Interviewer: The target is sporulation protein YabP from Bacillota: MNDDLANLGQNIILEDRSKLSISGVEQVDNFNENTISLGTVRGGITIKGEDLNISKLNLEDGNVIIDGTINSITYINKEATGGKGGGFLGKMFK

The starting antibody Fv is: VH: QVQLVQSGSELKKPGASVKVSCKASGYTFTTSILNWVRQAPGQGLEWMGWIIAKTGNPTYAQGFTGRFVFSLDTSVSTAYLQISSLKAEDTAVYYCARNLYDKDDDSQDLLILDVWGQGTTVTVSS VL: DIQMTQSPSTLSASVGDRVTITCRASQSIKGGVAWYQQKPGKAPKLLIYKASTLQSGVPSRFSGSGSGTEFTLTISSLQPDDFATYYCQQTYYEPATFGQGTKLEIK

The predicted pose of the binder on its target:
């Protein structure tokens, strides 16, 4: 499962600062109009912007499509990103 | 035919635990995101979060980050909701539901729920 | 969190009537609304998504419209099978949130 996604590698494709595709996504932690937080096979990713929306997740390659104005895309060390990722695993490691 | 079939009703005392199952059929389980939705007696619908079947990674709504655990067993195409330290306020019908699925590109529409289980009533009383 | 407010809370109508249920979001969600029908003791059933797209197998007398903060579900000619509770849901941002429901009852 997770190993299969990792074996595909990861691509980030940004078109016109308005359509962002990210593969290898394992978890969608938070999404609102300004911030999207993802868990991925290559670590956490925070996207900042305006009018952001995630409409689809493709589970074969873990691809998400994000629309809106993209201001930044930042990788975050997974161990340092304990915030919204308060799922089962986050609760176990408090 | 795409189906989600849930386990039967449960009567529990405060402090006990319950585990609700949601067995999927008629589609490839790992192509889905399974949501849990709560409906207290006489109340509306409350989204509890989801679990991604391919990765086993759960996401919990605020207020469900404590005693509620989502899990799965892909070998039997089944998702589970476990509630520990049951309280009277946990009395509700619990639904599992699948995100809208586009089989042509194996993608999910987030937060749109197209297939629902029949619901599992959990009653917590002394 | 986005609050979804439905009106009316209860609606009495007769077979053959045209009925409209409205849903208001506390902030813009563009077209990110789904509508569900729920009968007593049954799970919700998806009717409409993305404000106006009819789910497969749903009768064409159901329709949806709206964008931004204001959305409507319309049943053009009410049938006996349509007496149920209807929920709107915003599907645009996490967490998913539902309206409080509109109970449609026979007059």
């Amino acid at each position: 499962m997770n190993d299969d996604l990792a074996n595909l590698g990861q691509n980030i494709i940004l078109e016109d600062r308005s359509k962002l595709s990210i593969s290898g996504v394992e978890q969608v932690d938070n999404f609102n109009e300004n911030t999207i937080s993802l868990g991925t096979v290559r670590g956490g990713i925070t996207i900042k912007g305006e009018d952001l929306n995630i409409s689809k997740l493709n589970l074969e390659d873990g691809n998400v499509i994000i629309d809106g104005t993209i201001n930044s895309i930042t990788y975050i060390n997974k161990e340092a990103t304990g915030g919204k990722g308060g799922g089962f695993l986050g609760k176990m490691f408090k | 035919q795409v189906q989600l079939v849930q386990s039967g009703s449960e009567l529990k005392k405060p402090g006990a635990s319950v585990k609700v199952s949601c067995k999927a059929s008629g589609y490839t389980f790992t192509t889905s995101i399974l949501n849990w939705v709560r409906q207290a007696p006489g109340q509306g619908l409350e989204w509890m979060g989801w679990i991604i079947a391919k990765t086993g990674n759960p996401t919990y709504a605020q207020g469900f980050t404590g005693r509620f655990v989502f899990s799965l067993d892909t070998s039997v195409s089944t998702a589970y909701l476990q509630i520990s330290s049951l309280k009277a306020e946990d009395t509700a019908v619990y639904y599992c539901a699948r995100n809208l699925y586009d089989k042509d590109d194996d993608s999910q529409d987030l937060l749109i729920l197209d297939v629902w289980g029949q619901g599992t009533t959990v009653t917590v009383s002394s | 969190d986005i609050q979804m407010t439905q009106s009316p809370s209860t609606l009495s109508a007769s077979v053959g009537d045209r009925v409209t249920i409205t849903c208001r979001a506390s902030q813009s969600i563009k077209g990110g609304v789904a509508w569900y029908q729920q009968k007593p003791g049954k799970a919700p059933k998806l009717l409409i998504y993305k404000a106006s797209t009819l789910q497969s197998g749903v009768p064409s007398r159901f329709s949806g419209s709206g964008s931004g903060t204001e959305f409507t579900l319309t049943i053009s000619s009410l049938q006996p099978d349509d007496f149920a509770t209807y929920y709107c849901q915003q599907t645009y941002y996490e967490p998913a949130t539902f309206g409080q429901g509109t109970k449609l009852e026979i007059k």

Designer: Every structure and outcome here comes from computation, with nothing measured in an assay.

Interviewer: Numbering each chain sequentially, the first candidate is heavy Q108H. The glutamine rests on target L59 and shares a backbone hydrogen bond with target L57. Would you expect the substitution to loosen the binder's hold?

Designer: No, the predicted hold is about the same. Histidine keeps both contacts, probably because the backbone bond needs no particular side chain. The starting design remains the running best.

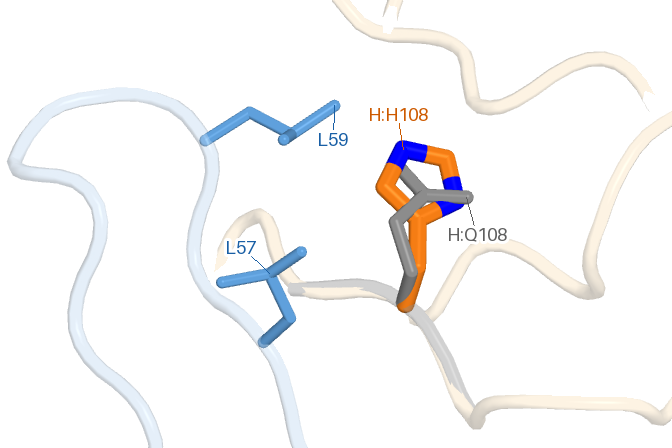
Heavy Q108H beside target L57 and L59, with the old side chain gray, the new one orange and target residues blue. In every panel, a dashed line is a polar contact in that particular model; the text follows the consensus of the predictions, so the two can differ.

Interviewer: Heavy L110 lies against target F31 and I54. Tighter or looser binding after L110I?

Designer: Much looser, in the prediction. The candidate cannot be placed reliably, so its contacts are unknown. Isoleucine is similarly hydrophobic but branches nearer the backbone, which may fit this patch poorly.

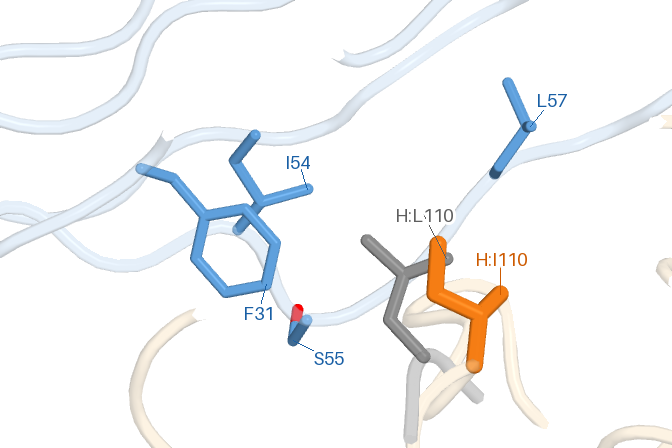
Heavy L110I laid onto the earlier pose, with target F31, I54, S55 and L57.

Interviewer: Which direction does binding move with heavy L110H, replacing that same leucine?

Designer: Downward, as modelled. The pose is again uncertain, but a flat, polar ring is plausibly a poor match for target F31 and I54. Both results suggest that leucine's shape matters along with its hydrophobicity.

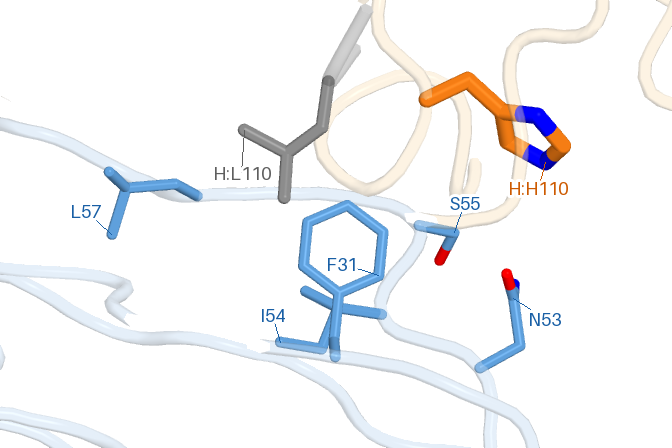
Heavy L110H laid onto the earlier pose, with target F31, N53, I54, S55 and L57.

Interviewer: Light E94 hydrogen-bonds to the backbone of target N30, and meets target F31 through packing and a backbone-to-backbone bond. Can E94M be regarded as beneficial?

Designer: Yes, the predicted benefit is large, and this becomes the running best. Methionine keeps both target F31 contacts and trades the N30 bond for packing. A flexible, uncharged side chain probably suits this aromatic neighborhood better than a carboxylate. Elsewhere, heavy I33 and Y101 engage target L59 and heavy I52 reaches target Q27, while heavy K54, D105 and S107 give up contacts.

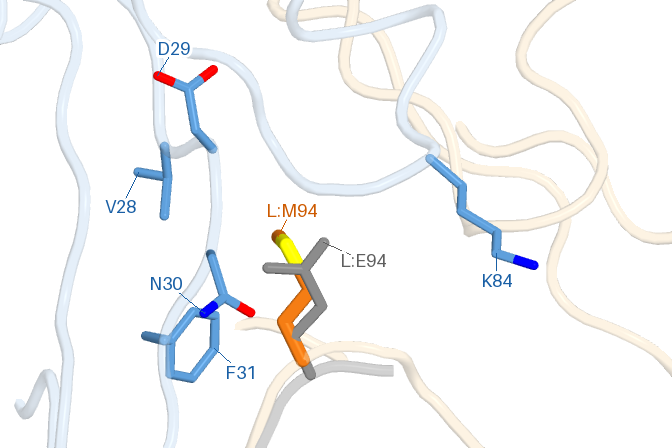
Light E94M with target V28, D29, N30, F31 and K84.

Interviewer: With light M94 carried forward, how would you describe the impact of heavy L111V? That leucine also leans on target F31.

Designer: Negative, according to the prediction. Valine makes no lasting target contact, presumably being too short to reach the ring. Light M94 picks up target V28, which does not make up the difference.

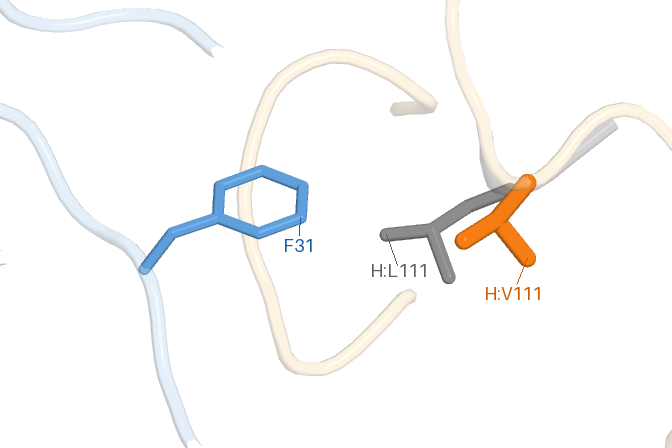
Heavy L111V with target F31.

Interviewer: Heavy S107 and Q108 now only graze target S55. Would you expect S107D with Q108H to loosen the hold?

Designer: Yes, it is predicted to loosen. Aspartate finds no stable partner, histidine brushes target S55, K56 and L57, and heavy D106 loses its salt bridge to target K56. Another acid may unsettle this already acidic loop, but Q108H is only known to be neutral in the starting design, so neither substitution can be singled out.

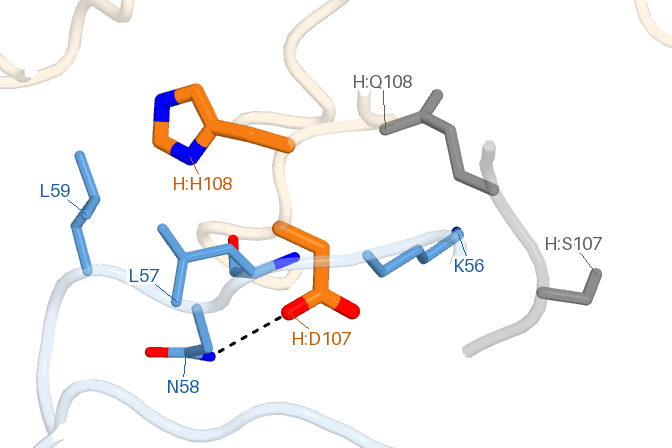
Heavy S107D and Q108H with target K56, L57, N58 and L59, the old binder laid onto the new pose.

Interviewer: Heavy S32 just skims target L59. Tighter or looser after S32P?

Designer: Far looser, as computed. Proline has no steady contact, heavy Y101 lets go of target L59, and heavy T59 leaves target D29, although some other contacts form. Proline's constrained backbone may distort CDR-H1 and disturb its neighbors.

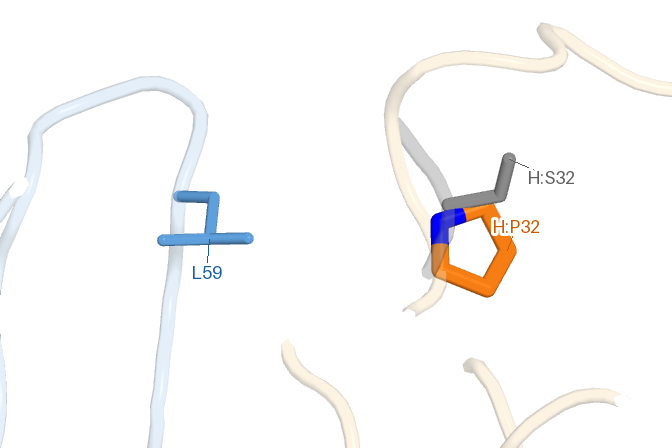
Heavy S32P with target L59.

Interviewer: Heavy I33 packs against target L59, while heavy T59 bonds to the backbone of target V28 and touches D29. Which way does binding move with I33K plus T59S?

Designer: Sharply downward in the model. Serine keeps the bond but loses the packing, lysine only grazes target L57 and L59, and heavy Y101 and K103 lose contacts. A charge beside those leucines could be costly, though the two effects cannot be separated.

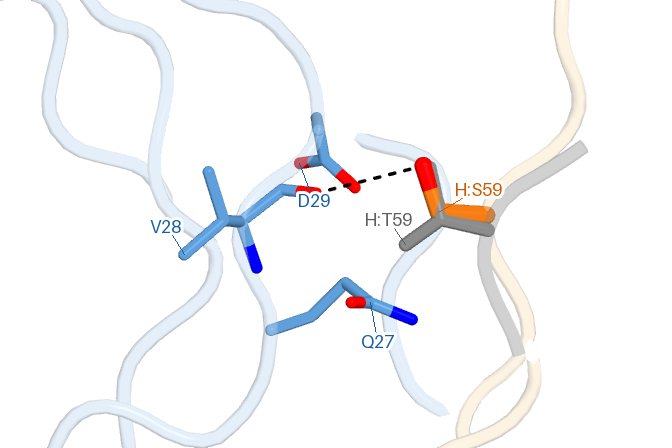
Heavy T59S with target Q27, V28 and D29.

Interviewer: Heavy A53 has no regular contact, whereas heavy Y101 lies against target L59 and bonds to its backbone. Can A53T with Y101E be considered beneficial?

Designer: No, the pair is predicted to be detrimental. Neither new residue holds the target, and the pose shifts, with heavy I33 losing target L59 and heavy Q108 gaining it. Removing the aromatic ring may be responsible, but A53T could contribute.

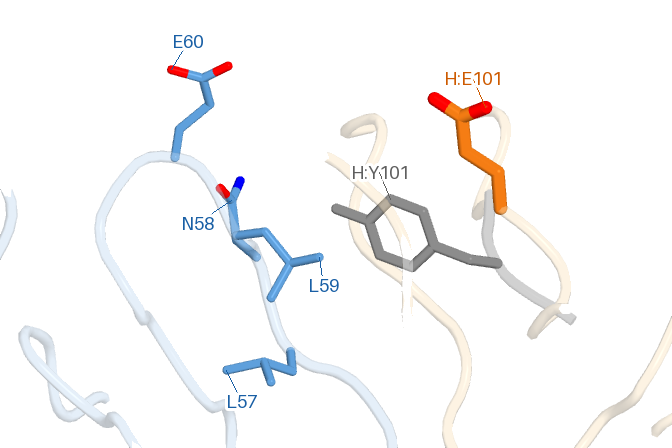
Heavy Y101E with target L57, N58, L59 and E60.

Interviewer: Heavy T31 sits against target E60. How would you describe the impact of T31K?

Designer: Negligible, by the prediction, so the running best stands. Lysine keeps the packing and adds a salt bridge to target E60. The cost of shedding water and restraining a long side chain may cancel that attraction.

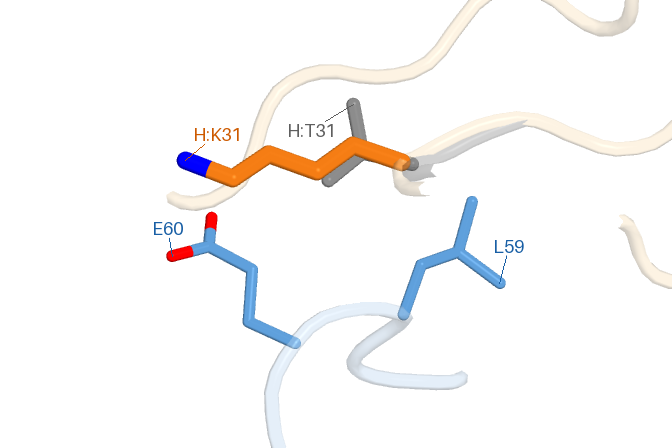
Heavy T31K with target L59 and E60.

Interviewer: Suppose heavy T31K comes with heavy S32D, replacing the serine that skims target L59. Would you expect a looser hold?

Designer: Yes, the modelled hold loosens. Lysine still bridges to target E60 and aspartate hardly reaches target L59, but heavy I33 loses its packing there and heavy Y101 its hydrogen bond. Since T31K alone is neutral, S32D is the likely cause. As with proline, replacing this serine seems to disturb neighboring contacts.

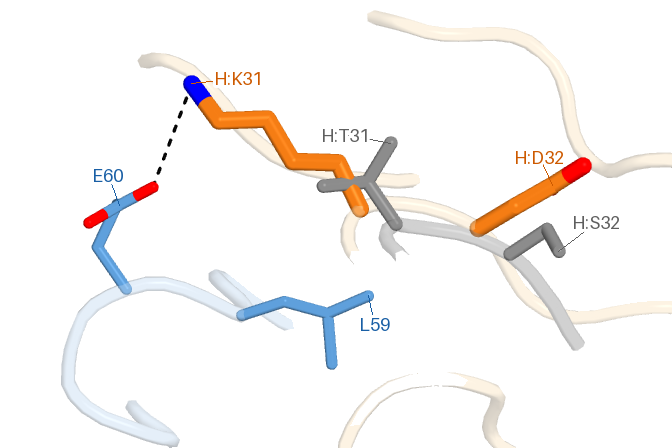
Heavy T31K and S32D with target L59 and E60.

Interviewer: Light Y93 covers target F31, N32 and E33 and bonds to the backbone of target L52. Tighter or looser after Y93K?

Designer: Looser, as predicted. Lysine still touches target F31 and N32 and forms a salt bridge with E33, but the backbone bond disappears and light Y92 leaves target N53. The new charge pair apparently fails to repay those losses.

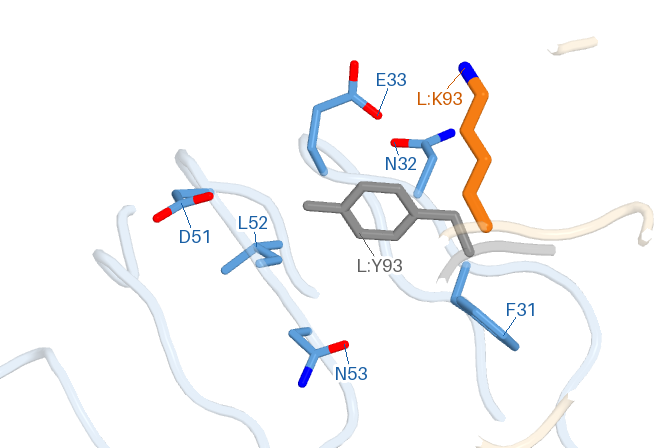
Light Y93K with target F31, N32, E33 and L52.

Interviewer: Which direction does binding take when light Y93M replaces that tyrosine and heavy L111P replaces the leucine on target F31?

Designer: Steeply downward, as computed. Methionine retains the tyrosine's packing without its hydrogen bond, proline scarcely reaches target F31, and the pose shifts, separating heavy Y101 from target L59. Lost leucine packing would fit the valine result, though either substitution may contribute.

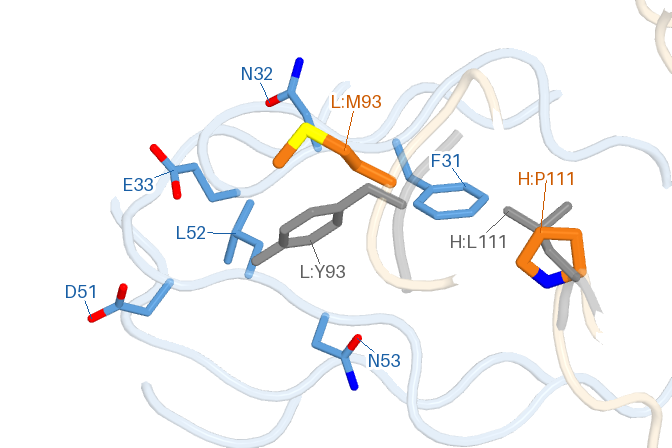
Light Y93M and heavy L111P with target F31, N32, E33 and L52.

Interviewer: Heavy N57 bonds to the backbone of target E26 and rests on Q27. Is N57K beneficial together with light Y93Q, at the tyrosine spanning target F31 to E33?

Designer: Yes, a benefit is predicted, and the pair joins light M94 in the running best. Lysine lies along target E26 and Q27, while glutamine touches only target N32. Heavy W50 gains a hydrogen bond to the backbone of target V28, and light Y92 replaces light Q27 in bonding to target E33. The gain may come from these neighbors settling differently, and neither substitution can take sole credit.

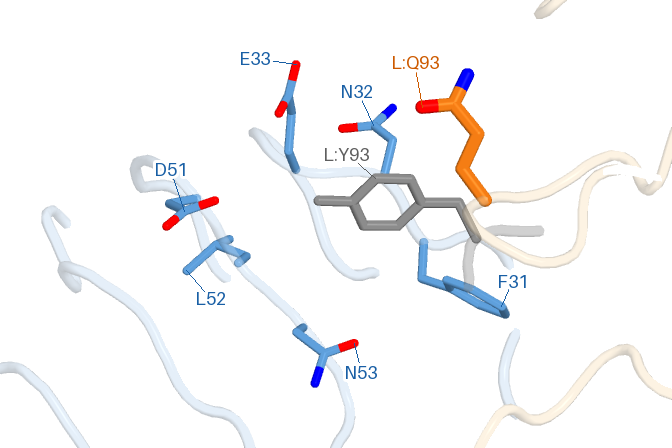
Light Y93Q with target F31, N32, E33 and N53.

Interviewer: How would you describe the impact of heavy K57S, replacing the new lysine on target E26 and Q27?

Designer: Most likely negligible, going by the model, so lysine stays. Serine touches target Q27 and bonds to it through its own backbone. This suggests that neither length nor positive charge is essential here.

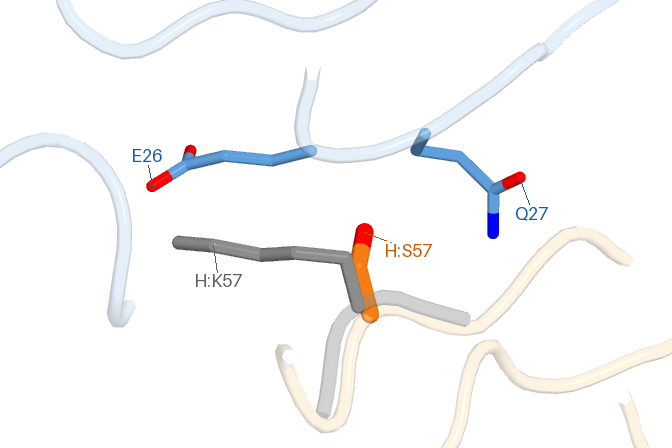
Heavy K57S with target E26 and Q27.

Interviewer: Heavy P58 brushes target Q27 and D29. Light M94 nestles against target V28, N30 and F31, with a backbone bond to F31. Would you expect heavy P58Y with light M94F to loosen the hold?

Designer: Yes, it loosens in the prediction. Tyrosine only grazes target Q27, while phenylalanine keeps methionine's contacts and adds target D29. However, heavy W50 loses its bond to target V28. A bulky ring or the loss of proline's rigidity might displace it.

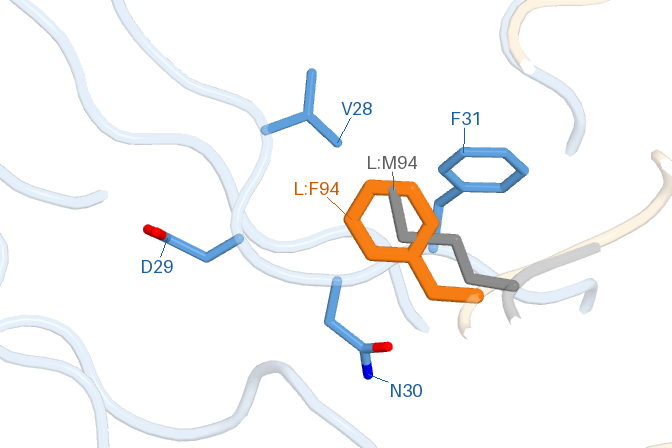
Light M94F with target V28, D29, N30 and F31.

Interviewer: Which design is best overall?

Designer: The one carrying light E94M, light Y93Q and heavy N57K. Its interface is confidently modelled, and it is predicted to bind far better than the start: VH: QVQLVQSGSELKKPGASVKVSCKASGYTFTTSILNWVRQAPGQGLEWMGWIIAKTGKPTYAQGFTGRFVFSLDTSVSTAYLQISSLKAEDTAVYYCARNLYDKDDDSQDLLILDVWGQGTTVTVSS VL: DIQMTQSPSTLSASVGDRVTITCRASQSIKGGVAWYQQKPGKAPKLLIYKASTLQSGVPSRFSGSGSGTEFTLTISSLQPDDFATYYCQQTYQMPATFGQGTKLEIK

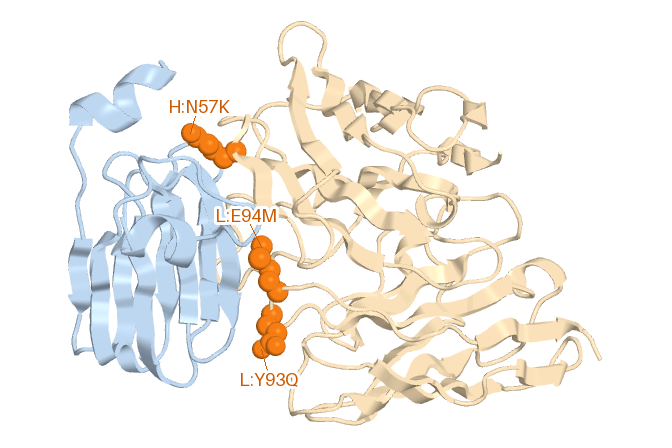
The whole final complex, target pale blue and binder pale orange, with side chains that differ from the start as orange spheres.

Interviewer: What does this target want from a binder?

Designer: The predictions favor well-fitted hydrophobic side chains around target F31: leucines at heavy 110 and 111, and methionine at light 94, the clearest single gain. Around target L59 they favor keeping nonpolar heavy I33 and aromatic heavy Y101, with serine nearby at heavy 32.

Hydrogen bonds to the target's backbone support both patches: heavy W50, T55 and T59 reach target E26 and V28, and heavy Q108 reaches target S55 and L57. Salt bridges join heavy D106 to target K56 and light K30 to target D51. Glutamine suits light 93 when heavy 57 is lysine or serine.

The predictions argue against reshaping the two leucines, and candidates bringing proline into these loops or charge beside target L59 all fare worse, though often with a second substitution present. Added salt bridges from heavy 31 or light 93 bring no predicted gain, so weigh each new contact against what its neighbors lose.